The surface this nanobody covers lies near the C-terminus of a CarD-like/TRCF RNAP-interacting domain-containing protein from an unclassified Chloroflexota bacterium. It consists of two helical stretches and the loop between them, and mixes hydrophobic side chains with charged ones.

Target sequence: MTNKITIDLGDIYLVPNEKYDETHYHVVIVKSKDNWFLLVPLNSMEKLDHRLQDPACVLNPGEIPGLLKRKTQVTYKKSMLIKCNELLALIKSKDAKLITSTNGTTLEKIQQSITKSRKVPVEILDFYINNKMFA

Starting nanobody: QVQLQESGGGLVQAGGSLRLSCAASGSISSIIFLGWYRQAPGKQREFVAISQDGQNRYAGSVKGRFTISRDNAKNTVYLQMNSLEPEDTAVYYCNVLQALPPYWGQGTQVTVSA

Predicted structure:
């Protein structure tokens, strides 16, 4: 049995975001050719300040079975970019933990909805555009 | 599928101005993101200017010299480029971000001579 750690699109990690001093579930939605990942956090809408809500991508509990207990948003404002080796180090130190993976339909919804967010930072959107390996 | 056509590039002396146009084959009135990128030979495509829901953002190297705008009636995005420098030489691309992954056109060449 291999003990090699692989990080795939759609994987959901519980991972700290040092910029905001928070730890949330994050979905891996992009991998660049130079081994960076774009991770987007999930937040329950019930606990979120109305002024922080982002309606671009709202997930119901059945869209990630067993993980979401409430209506949940993707908080594109708090997306993180992380190098592959840095995320692997967090996994090895147990500071990040693989929880589950989304199916392809839910992953595609999260990926496609980023352009509907009025709150996604331009550097995050730029990363997504330039590193999707198209054209 | 939206088709984009960049135009307005050319050769210009340093200190000069150019206005780039990006004509879209469909309506852009409901599109939140539209912007301009550029790519110089041997370099990665880089952000130049983006309009996000009416808020304009610029790369630091072009802030104060370039202005992005749109004309929804003509389905056209513009980039006004003033005080051009040789370092602005690149192929310029527009994108209206109607879908991801984005569709990149052929671009329009801007060459700024000393």
């Amino acid at each position: 049995m291999t003990n090699k750690i692989t990080i795939d699109l759609g994987d959901i990690y519980l991972v700290p975001n040092e910029k905001y001093d928070e730890t949330h579930y994050h979905v891996v939605i992009v991998k660049s050719k130079d081994n960076w990942f774009l991770l987007v956090p999930l937040n329950s809408m019930e606990k979120l300040d109305h002024r922080l809500q982002d309606p671009a991508c709202v997930l119901n509990p059945g869209e990630i079975p067993g993980l979401l207990k409430r209506k949940t948003q993707v908080t594109y404002k708090k997306s993180m970019l992380i190098k592959c080796n840095e995320l692997l180090a967090l996994i090895k130190s147990k500071d990040a933990k693989l929880i589950t993976s989304t199916n392809g339909t839910t992953l595609e919804k999260i990926q496609q909805s980023i352009t509907k967010s009025r709150k996604v930072p331009v550097e995050i959107l730029d990363f997504y555009i330039n590193n999707k390996m198209f054209a | 599928q939206v088709q984009l056509q960049e135009s307005g590039g050319g050769l210009v002396q340093a200190g000069g101005s150019l206005r780039l146009s990006c004509a879209a084959s469909g309506s852009i009135s409901s599109i939140i993101f539209l912007g301009w990128y550029r790519q110089a030979p041997g370099k990665q495509r880089e952000f130049v200017a983006i309009s996000q829901d009416g808020q304009n953002r610029y790369a630091g190297s072009v802030k104060g010299r370039f202005t992005i705008s749109r004309d929804n009636a003509k389905n056209t995005v513009y980039l006004q480029m003033n005080s051009l420098e040789p370092e602005d030489t690149a192929v310029y691309y527009c994108n209206v971000l109607q879908a991801l992954p984005p569709y990149w056109g052929q671009g329009t060449q801007v060459t700024v001579s000393a």

Nothing here is measured in a laboratory: the structures are predicted, and each effect is judged by computation. Numbering is sequential along each chain, not by an antibody scheme. Each mutant is built on the best design so far, called the parent, and compared with it.

With I32->D, the modelled interaction gets weaker. In the parent, this CDR1 isoleucine lies against the target's K116 and R118. Aspartate might seem a natural partner for two basic residues, but the mutant has no reliable placement. The likely loss is hydrophobic contact with their long aliphatic stems.

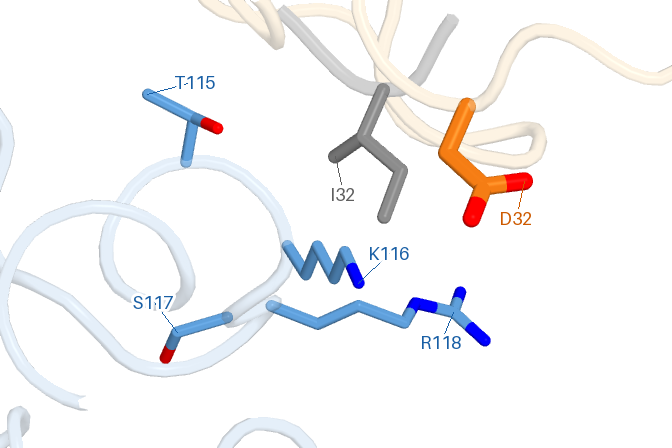
I32->D beside the target's K116 and R118, with the old side chain gray, the new one orange and target residues blue. These views use one predicted model apiece and draw its polar contacts as dashes; a bond that most other predictions lack is treated as absent in the text.

The predicted effect of I50->V + Q52->F, both in CDR2, is negative. The binder's I50 touches the target's V122, while Q52 hydrogen-bonds to the backbone of R118 and V120. Valine shortens the reach and phenylalanine cannot supply those bonds, so either swap could account for the uncertain pose.

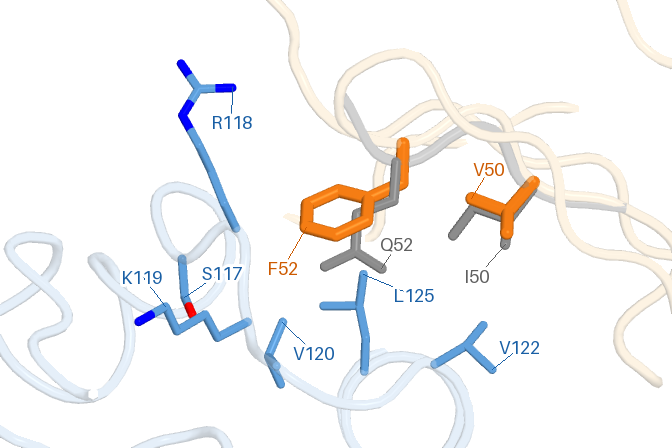
I50->V + Q52->F laid onto the parent's pose, near target residues R118, V120 and V122.

I32->D + D53->A + Q55->L + P102->V strengthens the modelled interaction, and this mutant becomes the parent. The pose shifts. The binder's A53 gives up the salt bridge to the target's R118 but nestles against K116 and R118, with a backbone hydrogen bond to the latter. L55 also rests on R118, where glutamine had no steady contact. D32 now meets the target's T115, and V102 only grazes I129, which proline touched more fully.

Unchanged binder residues move too: F33 trades the target's V120 for I129, and Q52 trades its bond to V120 for one to the T115 backbone. No single swap can take the credit, but D32, unfavorable alone, is tolerated in this company.

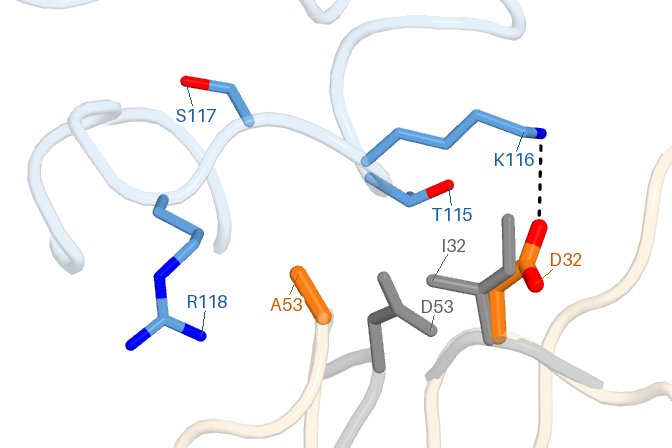
I32->D and D53->A by target residues T115 to R118, with the old binder laid onto the new pose.

R57->W makes the modelled interaction much weaker. In the parent, this CDR2 arginine both hydrogen-bonds to the backbone of the target's V120 and lies along V122. A rigid indole probably cannot do both jobs, and the complex no longer settles into a credible arrangement.

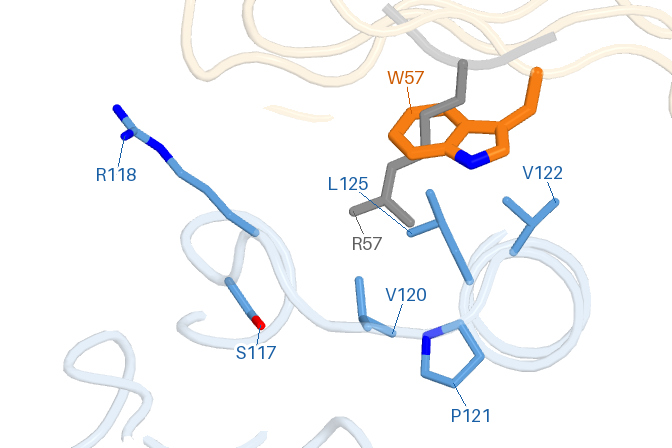
R57->W near the target's V120, P121 and V122.

For F33->I + N95->R, the predicted effect is strongly negative. The binder's F33 sits on the target's I129, which N95 of CDR3 just brushes. No dependable pose remains. A long, charged arginine may crowd this hydrophobic spot, or the branched isoleucine may fit it poorly; the pair does not separate the two.

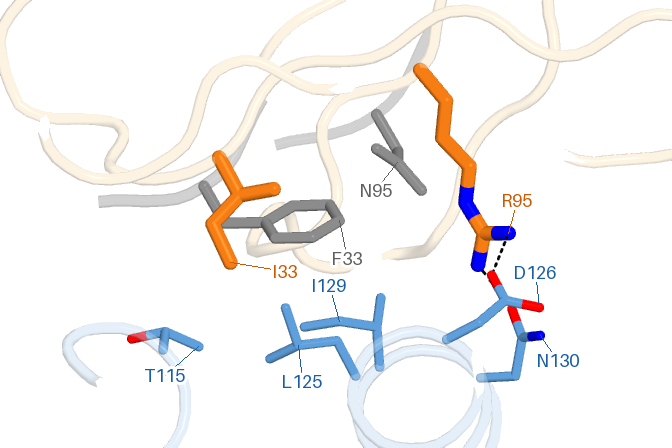
F33->I + N95->R around target residues L125, D126 and I129.

The modelled interaction also weakens sharply with A53->F + R57->I + N95->K + L100->I. The swaps put a ring where the binder's alanine fits against the target's K116 and R118, remove the arginine that bonds to V120, and bring a charge near I129. L100 has only a glancing contact with the target's K132 to lose. With the mutant's position unresolved, the blame cannot be apportioned.

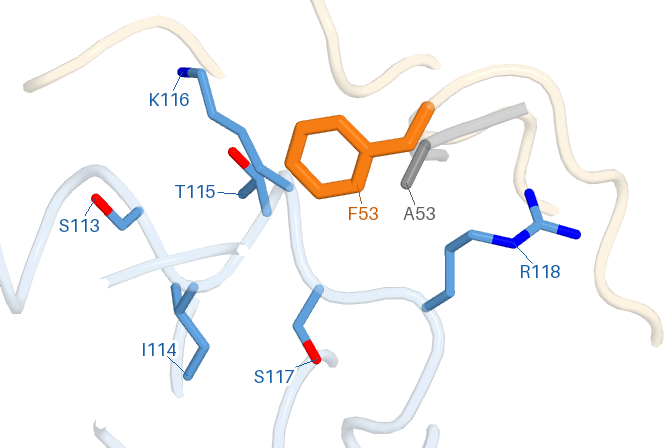
A53->F laid onto the parent's pose, beside target residues T115 to R118.

D32->K + L55->Y + L97->I + V102->L has a large negative predicted effect. In the parent, the binder's D32 touches the target's T115, L55 touches R118, L97 spans T115, Y128, I129 and K132, and V102 skims I129. Lysine may be unwelcome beside the basic target loop, but four changes and no trustworthy pose leave that a guess.

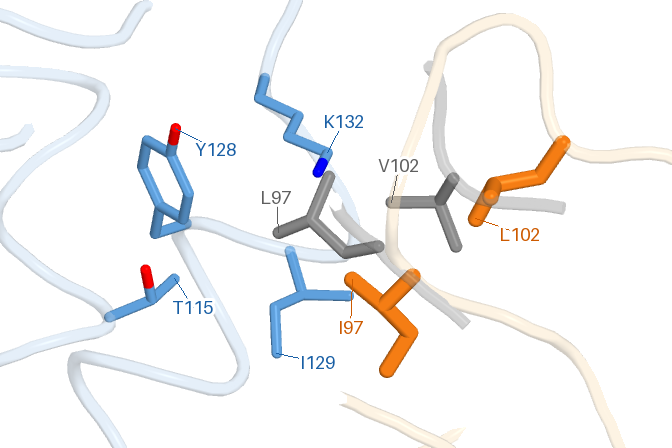
L97->I and V102->L near the target's T115, Y128, I129 and K132.

Restoring the original aspartate with A53->D leaves the modelled interaction far weaker. The parent's alanine fits against the target's K116 and R118, and the mutant finds no convincing pose. Although D53 forms a salt bridge in the starting design, the shifted arrangement apparently has no place for a carboxylate here. A contact that suits one pose need not transfer to another.

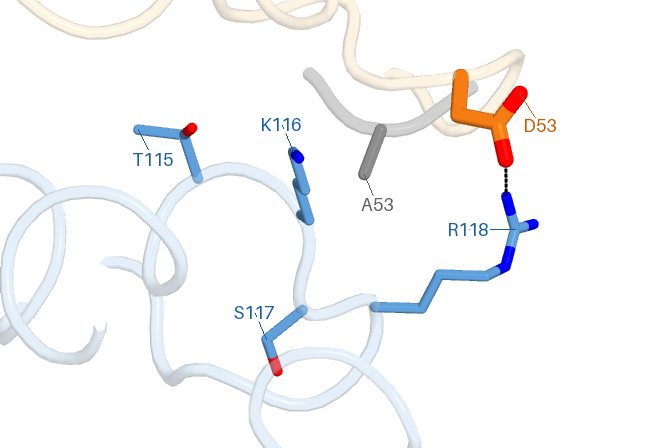
A53->D next to the target's K116 and R118.

The predicted effect of D32->Y is heavily negative. The binder's aspartate rests on the target's T115, and with tyrosine the placement becomes uncertain. The ring may be too bulky for this spot in the shifted pose.

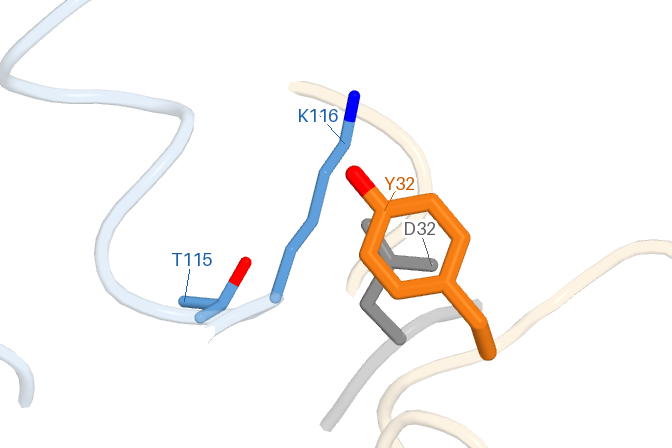
D32->Y beside target residues T115 and K116.

L55->P greatly weakens the modelled interaction. The binder's leucine offers a nonpolar surface to the target's R118. Proline has less reach and constrains the CDR2 backbone, and either property could explain why no clear pose emerges.

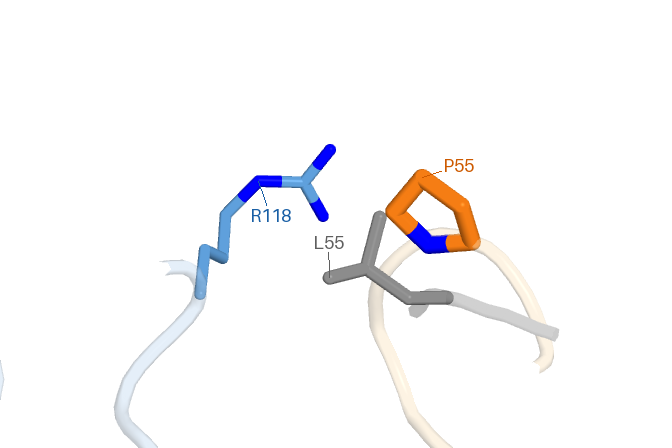
L55->P laid onto the parent's pose, next to the target's R118.

With L97->I alone, the modelled interaction gets stronger, and the swap is carried forward. Isoleucine keeps leucine's contacts with the target's T115, Y128 and I129 but lets go of K132. Nearby, the binder's L100 gains contacts with E108 and Q112 and a backbone hydrogen bond to K132. Moving the side-chain branch seems to reseat CDR3. The earlier setback that included this swap therefore probably arose from its companions or their combination.

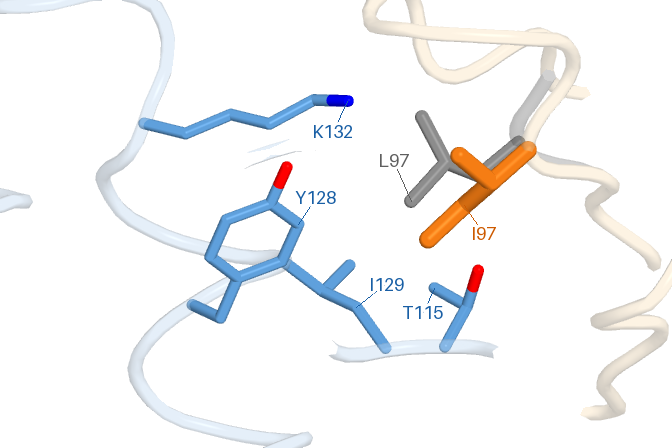
L97->I among the target's T115, Y128, I129 and K132.

L34->M + A99->G has a positive predicted effect and gives the next parent. The contacts do not explain it. Neither residue at binder position 34 steadily touches the target, and G99 keeps only a faint contact with Q112, where alanine also brushed K132. Internal packing or added freedom in CDR3 may be responsible.

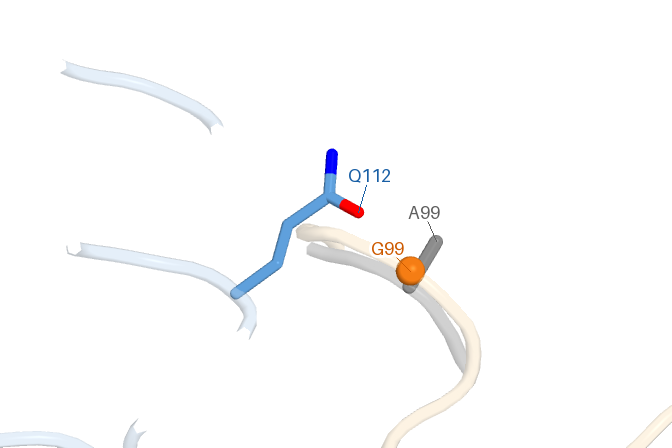
A99->G near the target's Q112.

Under A53->H + R57->E + L100->Y + Y103->L, the modelled interaction becomes much weaker, with no well-defined pose. All four binder positions touch the target in the parent: A53 at K116 and R118, R57 at V120 and V122, L100 at E108, Q111, Q112 and K132, and Y103 at A135. Glutamate cannot donate arginine's hydrogen bond, and histidine may crowd the alanine site, though neither is tested alone.

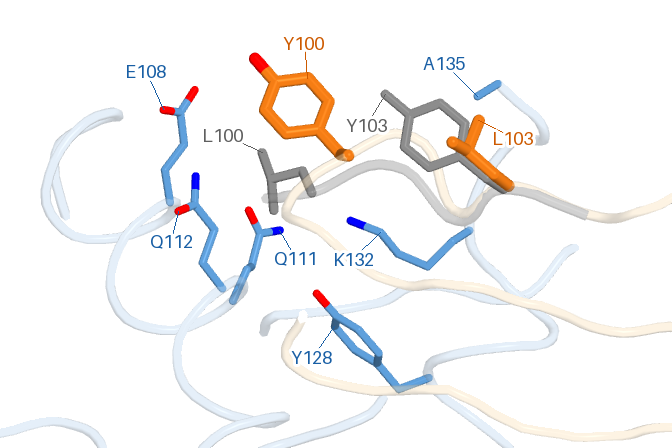
L100->Y and Y103->L laid onto the parent's pose, near the target's E108, Q112, K132 and A135.

The predicted effect is negative for I97->V + L100->Y. Here the pose survives, but contacts thin out. The binder's I97 lies firmly against the target's T115 and Y128, whereas the shorter valine only skims T115, I129 and K132. Y100 keeps Q112 and the backbone bond to K132 but loses E108 and Q111. Both swaps plausibly loosen the fit of CDR3.

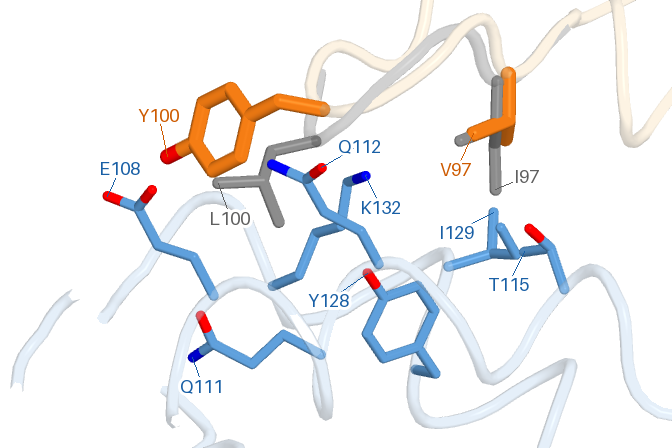
I97->V + L100->Y facing target residues E108, Q111, Q112, T115 and Y128.

F33->L makes the modelled interaction stronger, and the parent takes it on. Leucine touches the same target residues as phenylalanine, T115 and I129, while the binder's I50 now reaches I129 and L100 settles against K132. The smaller side chain may let the surfaces close up. Isoleucine at this position was tried only alongside N95->R, so it gives no clean comparison.

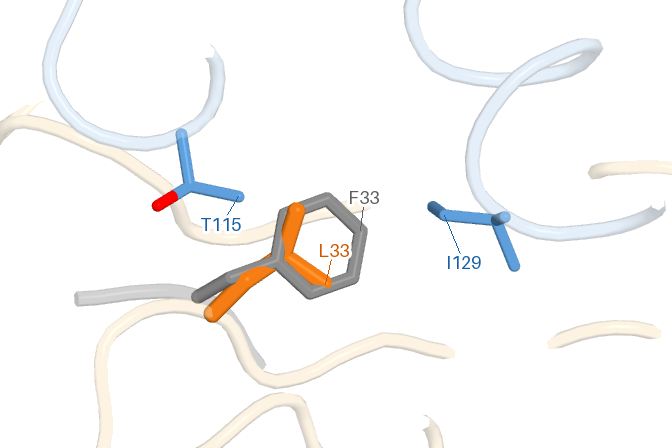
F33->L beside the target's T115 and I129.

A53->F on its own has a strongly negative predicted effect. Phenylalanine still touches the target's K116 and R118, but the backbone hydrogen bond to R118 disappears. The binder's L33 and Q52 lose their packing on T115, and Y37 loses its packing on D126. New contacts, from binder D32 to T115, L33 to L125 and Y37 to N130, do not compensate. The ring appears to lever the binder out of its close fit.

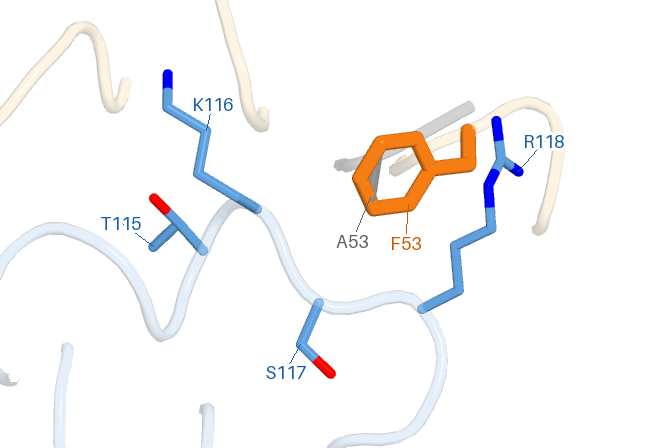
A53->F against target residues T115 to R118.

The best design is thus the mutant that introduced L33. It carries I32->D + F33->L + L34->M + D53->A + Q55->L + L97->I + A99->G + P102->V, and its modelled interaction is far stronger than that of the starting nanobody, with a confidently predicted interface.

Final nanobody: QVQLQESGGGLVQAGGSLRLSCAASGSISSIDLMGWYRQAPGKQREFVAISQAGLNRYAGSVKGRFTISRDNAKNTVYLQMNSLEPEDTAVYYCNVIQGLPVYWGQGTQVTVSA

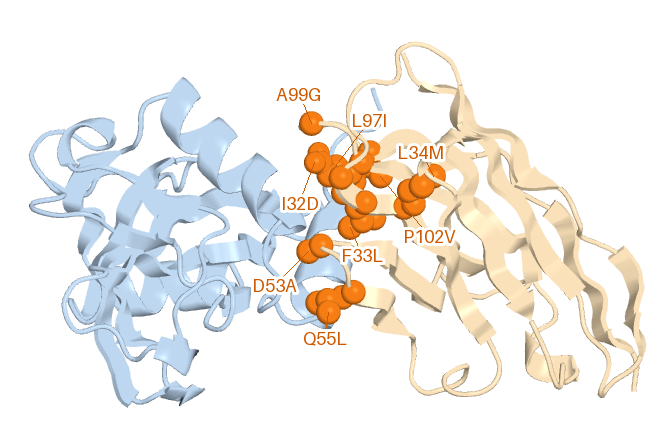
The whole final complex, with the target pale blue, the binder pale orange and the side chains that differ from the start as orange spheres.

On this target, the predictions favor close-fitting hydrophobic cover for the helical face. The binder's L33, Y37, I50, V102 and W104 gather around the target's I129, with Y37 also hydrogen-bonding to D126 and F47 resting on V122. Isoleucine is preferred to leucine at binder position 97, against T115 and Y128, and leucine to phenylalanine at 33. L100 extends the cover to the target's E108, Q111, Q112 and K132.

Along the target's loop, they favor hydrogen bonds to the backbone: from the binder's Q52 to T115 and S117, and from R57 to V120. The target's R118 is best met, among the variants tried, by a small alanine at binder position 53 and a leucine at 55. In this pose, the predictions argue against aspartate or phenylalanine at 53, tyrosine at 32, proline at 55 and tryptophan at 57. Positive charge at 95, tyrosine at 100 and loss of Q52 are also suspect, though each is seen only in combination with other swaps.